# Antibody Fv design against a Flavobacteriales adenyltransferase

The target was a Flavobacteriales protein annotated as nicotinic acid mononucleotide adenyltransferase, possibly just one domain of it. The site lay mostly on strands, where aromatic and aliphatic side chains mixed with charged ones.

Target sequence: MRILIIIALMVSISLSAQKKNSSEFIKEGKFTKVITYHENGQIAQTGFLKKNRLHGRWISFDKNGKKLAMGSYNSGKKNGQWFFWRGDNLIELVYKNNTIIDKVEWGNKNKVVLNNL

Starting Fv: VH: EVQLQESGPSLVKPSQTLSLTCSVTGDSVTSDFWSWIRKFPGNKLEYMGYIDYDGDTDYHPSLKSRISITRDTSKNQYYLQLNSVTTEDTATYYCARLDDDYWGQGTSVTVSS VL: DIVLTQSPATLSVTPGDSVSLSCRASQSVKRFLHWYQQKSHESPRLLIKYANMLESGIPSRFSGSGSGTDFTLSINSVETEDFGMYFCQQNLKLLLTFGGGTKLEIK

The two are predicted to dock like this:
Amino acid sequence: MRILIIIALMVSISLSAQKKNSSEFIKEGKFTKVITYHENGQIAQTGFLKKNRLHGRWISFDKNGKKLAMGSYNSGKKNGQWFFWRGDNLIELVYKNNTIIDKVEWGNKNKVVLNNL
Amino acid sequence: EVQLQESGPSLVKPSQTLSLTCSVTGDSVTSDFWSWIRKFPGNKLEYMGYIDYDGDTDYHPSLKSRISITRDTSKNQYYLQLNSVTTEDTATYYCARLDDDYWGQGTSVTVSS
Amino acid sequence: DIVLTQSPATLSVTPGDSVSLSCRASQSVKRFLHWYQQKSHESPRLLIKYANMLESGIPSRFSGSGSGTDFTLSINSVETEDFGMYFCQQNLKLLLTFGGGTKLEIK
């Protein structure tokens, strides 16, 4: 599923009623830095585009600034290590071109390795 | 877990080329931005440049004419080459993946006659 | 280029003191300012991301504040393990820059 939250809905119903733009795009050579925000103004996601595709390290945060997910894209496809924080648990996924090839779940005790990918 | 380790000469003569290797384990060198940083005597840090997923690079403007960052994906290594060094290039050199705070241990390089 | 100016260059304190380290940017970096600690013979270690986000495993006596051009790293009740160099780093532009550093030393 694509990241649909990066582009805010542009609704011209009433300009005095709502603040709509919560994303920034900063061009820098071949890259565009992307920053999106939660409604409370905290950073929601940040990362890069290259050739208009997701590229490099991307990170997302909850409304309190805690990490939710972190990993890398290569030309719009998840690749390499990805980390997802779910409460007290950390889920590590290894991707190759959007395909999960390994999964590890970290809890309070031990790593669990999934070898059937 | 990702680990980075620098290797290369500790002494280089002026006008020669400094060549350093960063060996990466725990992830692919094609997975992110991979950086070179140096720390001068007097504790000033300088970001030198990076190599990305596609092998594209960008460099600090003051270094562009003499720096090259390359990689070998089969060895999972990336490299720094700095041509025409002077004594002002004496520093501790680090390889790093900065987005998630992985650094090598650093390697000290002295440029001296 | 974005120049980061850190002050003071050296800060001498007794363990238990609370301190603040300053970083000024030559132009706005919004909240894209990180703080690193570097002890002798070690690699830099990330303390604070995005002006005020404390990294996992970093003691809560460290905190960051600021946005735009003025940033502060605060250490509440300095411990002996805190002595060393502190650097700010802007991450707004892809070619990163570091501040000149502040040395925190025992008085």

Numbering runs sequentially along each chain rather than by an antibody scheme; HC and LC denote the binder's heavy and light chains. All structures and binding effects were computed, and however believable, none was measured. Each variant was compared with the reference, the best design up to that point, initially the starting Fv.

## 1. HC S31D

HC S31D, in CDR-H1, was predicted to be harmless. The serine had only grazed target Ser72, and the aspartate merely brushed target Asn79 and Gly80, so its charge found no partner. Serine stayed.

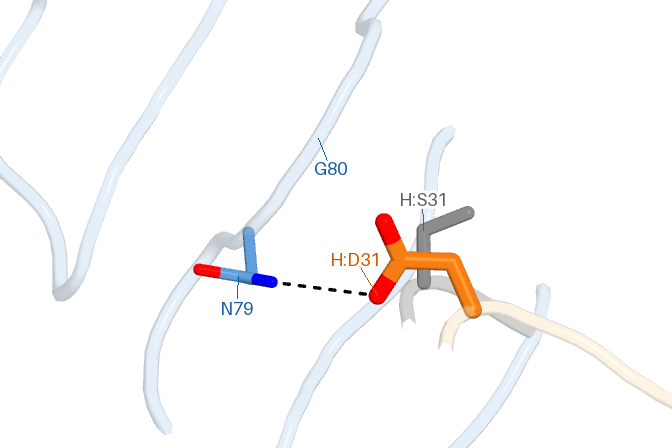
HC S31D with target Asn79 and Gly80; close-ups show the old side chain in gray, the new one in orange and target residues in blue. In every panel, a dashed line is a polar contact in that particular model; only those that persist from model to model count as bonds in the text.

## 2. HC D32E

Predicted binding was about the same with HC D32E. The longer CDR-H1 acid kept the salt bridge to target Arg57, added packing against it and hydrogen-bonded to target Ser72. However, LC Leu94 lost its packing on target Glu28, perhaps offsetting those gains. The edit was not kept.

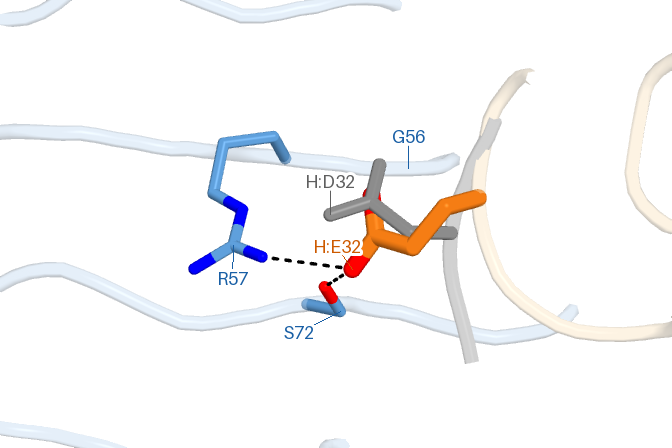
HC D32E with target Gly56, Arg57 and Ser72.

## 3. HC S31T

HC S31T came out neutral in the prediction. A glancing contact with target Ser72 became a backbone hydrogen bond, which needs no particular side chain. LC Lys30 gained packing on target Ile26, while LC Met53 left target Gly65. The reference stood.

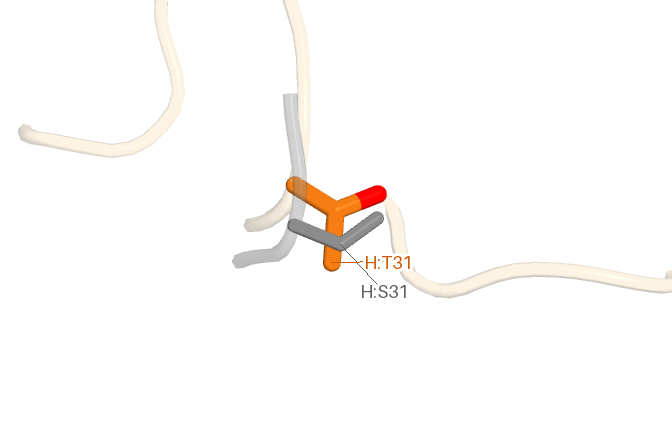
Close-up of HC S31T, with no target residue near enough to draw.

## 4. HC Y53K

In CDR-H2, HC Y53K was predicted to make little difference. Tyrosine had rested on target His55, Gly56 and Asn74; lysine lay against target His55, Tyr73 and Asn74. The aromatic ring thus seemed dispensable, but lysine was not adopted.

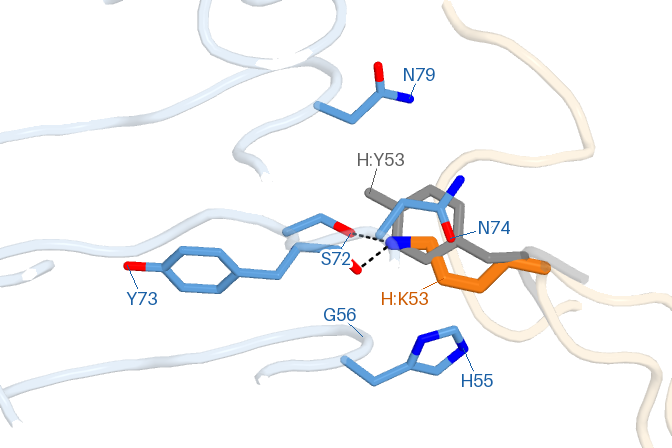
HC Y53K with target His55, Gly56, Ser72, Tyr73, Asn74 and Asn79.

## 5. LC R31Y

The prediction for LC R31Y, in CDR-L1, was that it was harmless. Arginine's hydrogen bond to the backbone of target Gly41 gave way to tyrosine packing on target Ile43, apparently an even trade of polar for hydrophobic contact. Arginine remained.

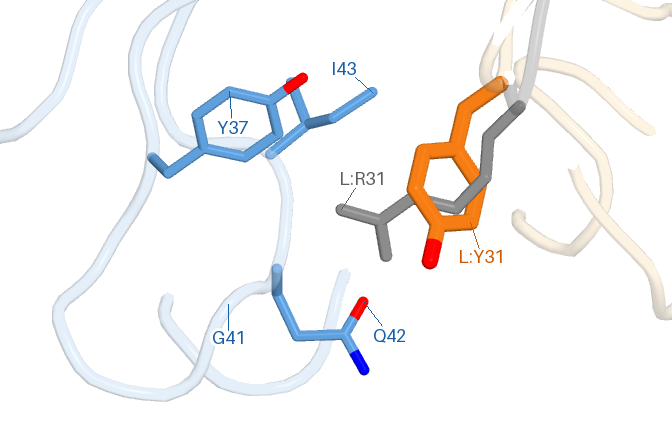
LC R31Y with target Tyr37, Gly41, Gln42 and Ile43.

## 6. HC D27E

HC D27E left predicted binding essentially unchanged. The CDR-H1 aspartate had no stable contact with the target, and the extra methylene brought glutamate only to the fringe of target Arg57. The edit was dropped.

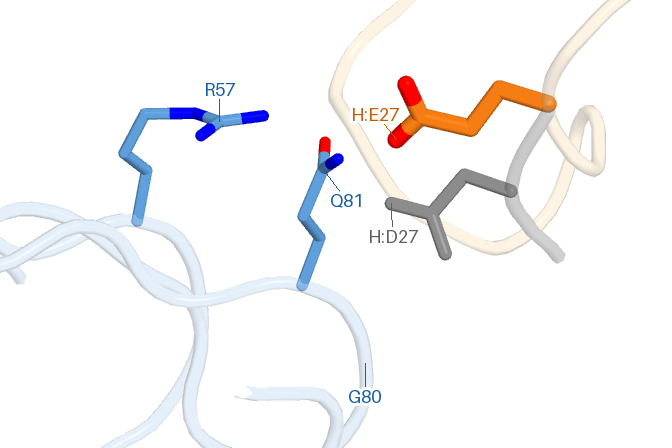
HC D27E with target Arg57, Gly80 and Gln81.

## 7. LC M53F

LC M53F, in CDR-L2, was predicted to be neutral. Phenylalanine preserved methionine's packing on target Phe61 and Gly65 and also reached target Gln42. Either hydrophobic side chain seemed adequate for this patch, and methionine was retained.

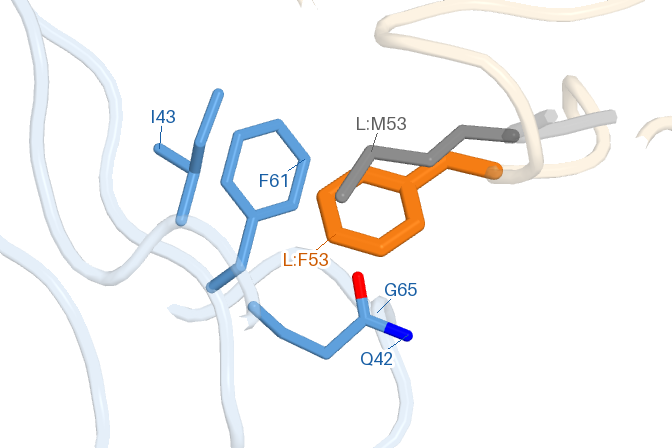
LC M53F with target Gln42, Ile43, Phe61 and Gly65.

## 8. HC D100L

In CDR-H3, HC D100L was computed to be harmless. Aspartate had packed against target Arg57 and formed a salt bridge with it, whereas leucine made no lasting target contact. Other acids near that arginine, such as HC Asp32, may have made the bridge redundant. The reference did not change.

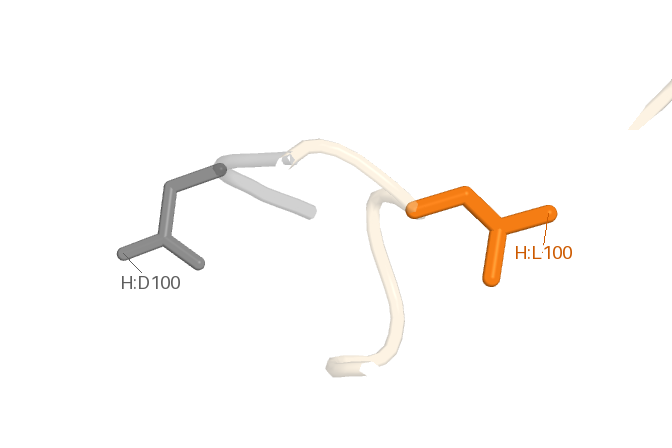
HC D100L, with the old binder laid onto the new pose and no target residue near enough to draw.

## 9. HC D99E

HC D99E, also in CDR-H3, was predicted to be helpful and became the reference. Aspartate had packed on target Arg57, while glutamate only lightly touched that residue and target Phe48, so the local contacts did not explain the gain. It may have come from a shift in the light chain: LC Phe32 gained packing on target Ile26, LC Met53 did so on target Ile43, and LC Asn91 gained a hydrogen bond to target Lys33.

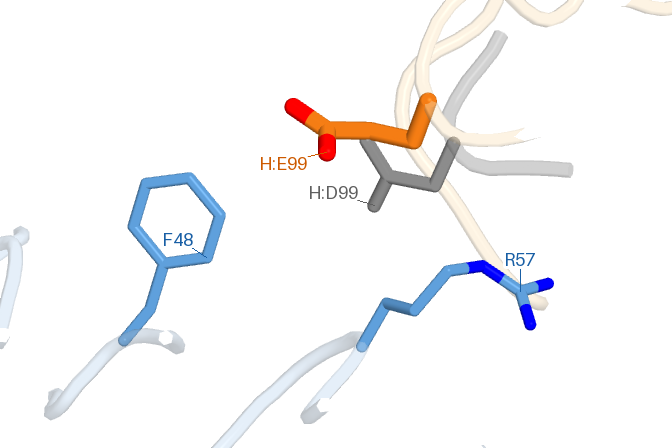
HC D99E with target Phe48 and Arg57.

## 10. LC L94V

Added to HC D99E, LC L94V was predicted to be helpful and was carried forward. In CDR-L3, leucine had packed on target Glu28, Phe31 and Phe48; the shorter valine kept the first two.

Hydrogen bonds appeared from HC Asp27, Thr30 and Ser31 to target Gln81, Asn74 and Asn79, respectively. HC Ser31 lost its backbone bond to target Ser72, and HC Asp52 lost a salt bridge to target Lys30 and packing on target Phe31. The smaller side chain may have let the Fv settle with CDR-H1 better engaged.

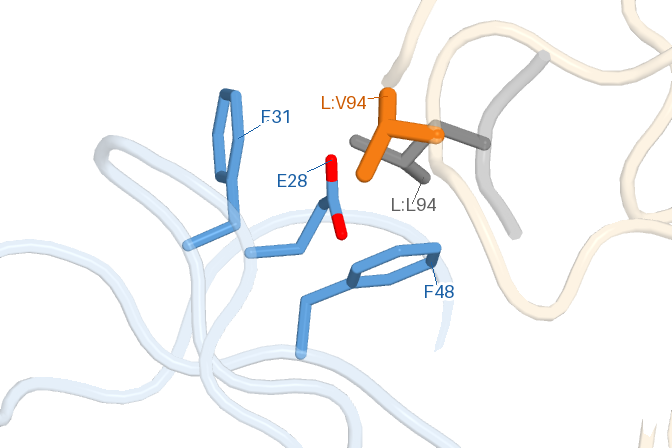
LC L94V with target Glu28, Phe31 and Phe48.

## 11. HC Y53G

The prediction found HC Y53G helpful, and it joined HC D99E + LC L94V in the reference. Tyrosine had packed on target His55 and Asn74, whereas glycine scarcely reached the latter. HC Thr30 gained a hydrogen bond to target Asn79 as HC Ser31 lost one, and HC Gly26 lost a backbone bond to target Gln81.

These contacts offered no clear explanation. Since lysine had been neutral here in the starting design, relief from bulk or glycine's backbone freedom may have mattered.

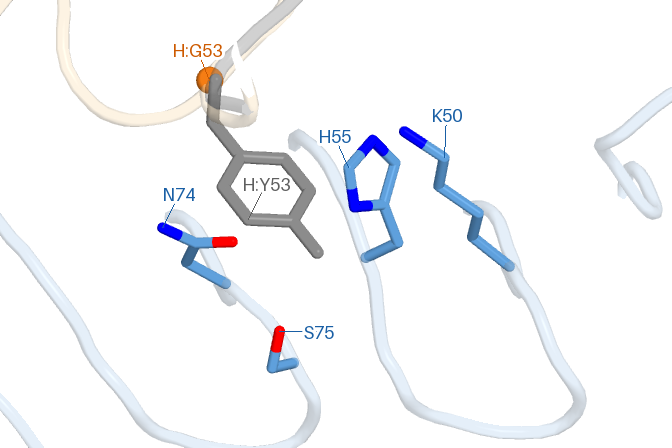
HC Y53G with target Lys50, His55, Asn74 and Ser75.

## 12. HC D54S

HC D54S, in CDR-H2, was predicted to be harmless. A salt bridge to target Lys50 became a hydrogen bond, and HC Gly26 and Thr30 gained backbone bonds to target Gln81 and Asn79. A neutral polar partner seemed sufficient, possibly because HC Asp52 and Asp56 also paired with that lysine. Aspartate stayed.

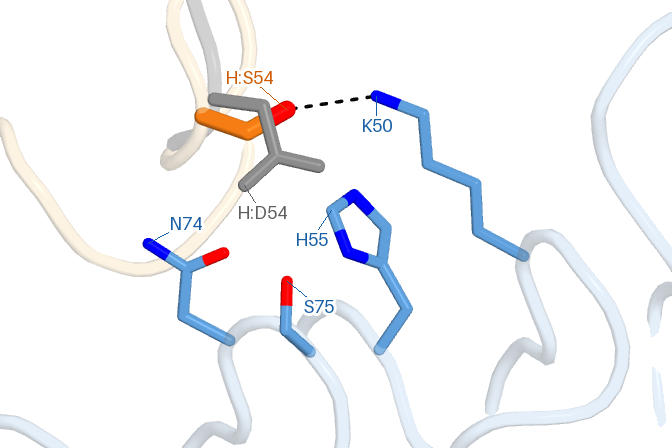
HC D54S with target Lys50, His55, Asn74 and Ser75.

## 13. HC R97S

HC R97S, at the base of CDR-H3, was predicted to be harmful and was discarded. Arginine had sat close to the like-charged target Arg57, and serine made no stable target contact. LC Tyr50 lost packing on target Ile35, although HC Leu98 gained packing on target Phe48, and HC Ser31 and LC Asn91 gained hydrogen bonds. Removing an apparent repulsion did not pay, perhaps because the binder's arginine supported the shape of its acidic loop.

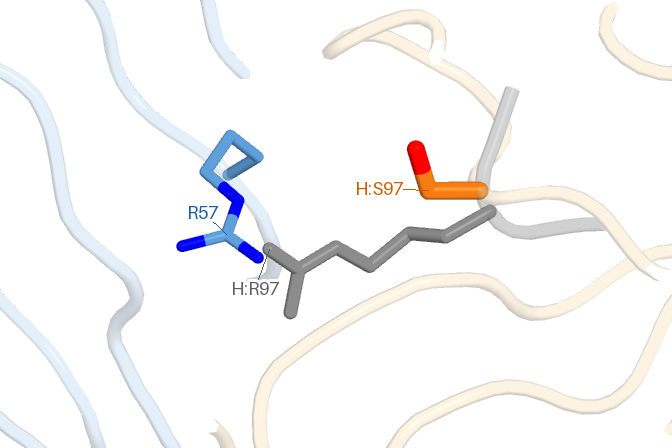
HC R97S with target Arg57.

## 14. HC E99W

The modelled effect of HC E99W was harmful, so glutamate stayed. In the current reference, glutamate packed on target Phe48 and Arg57, and tryptophan did too. Among other shifts, HC Arg97 gained a hydrogen bond to target Gln81, but HC Asp27 lost its salt bridge to target Arg57 and HC Thr30 its hydrogen bond to target Asn79. Packing alone seemed insufficient; the lost negative charge or added bulk could have been responsible.

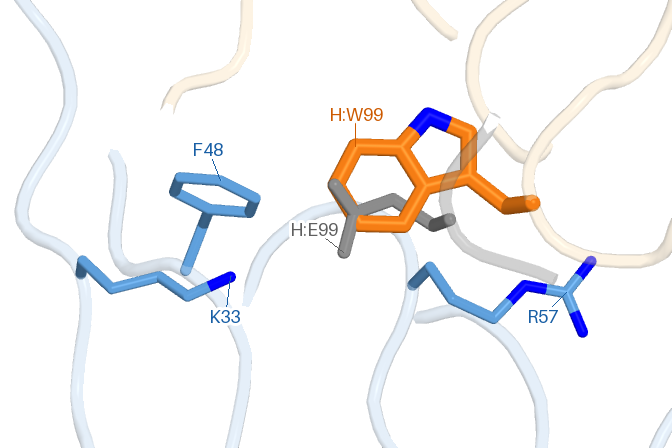
HC E99W with target Lys33, Phe48 and Arg57.

## 15. HC E99V

HC E99V was predicted to be very harmful and was rejected. Valine still packed on target Arg57 but no longer reached target Phe48. Despite some new contacts, packing was lost between HC Tyr50 and target Phe31, HC Asp100 and target Arg57, and LC Arg31 and target Tyr37. Taken with aspartate and tryptophan, this suggested that the position needed both reach and negative charge.

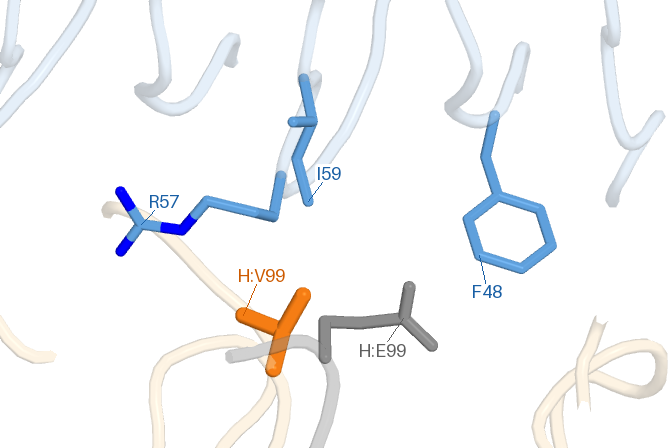
HC E99V with target Phe48, Arg57 and Ile59.

## Final design

The best design was HC Y53G + HC D99E + LC L94V. It was predicted to bind far better than the starting Fv, and its interface was modelled with confidence.

Final Fv: VH: EVQLQESGPSLVKPSQTLSLTCSVTGDSVTSDFWSWIRKFPGNKLEYMGYIDGDGDTDYHPSLKSRISITRDTSKNQYYLQLNSVTTEDTATYYCARLEDDYWGQGTSVTVSS VL: DIVLTQSPATLSVTPGDSVSLSCRASQSVKRFLHWYQQKSHESPRLLIKYANMLESGIPSRFSGSGSGTDFTLSINSVETEDFGMYFCQQNLKVLLTFGGGTKLEIK

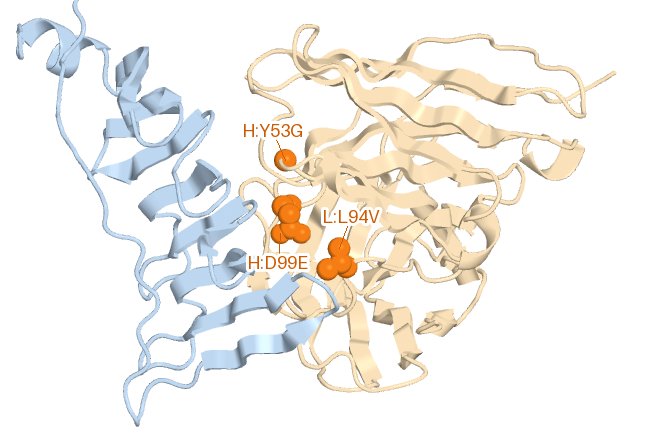
The final complex, with the target in pale blue, the binder in pale orange and side chains differing from the start as orange spheres.

## What the predictions favored

The favored design met the target's basic residues with acids: HC Asp27, Asp32 and Asp100 paired with target Arg57, and HC Asp52, Asp54 and Asp56 with target Lys50. The bridges at HC 54 and 100 each appeared dispensable when removed alone. Aromatics covered the hydrophobic surface, with HC Phe33 and Tyr50 on target Phe31, and LC Phe32 and Tyr50 on target Ile35. CDR-H1 added hydrogen bonds to target Asn74, Asn79 and Gln81.

The predictions preferred a long, flexible acid at HC 99, between target Phe48 and Arg57, a compact hydrophobe at LC 94 and glycine at HC 53. They argued against tryptophan and especially valine at HC 99, and against trading HC Arg97 for serine to remove its apparent charge clash.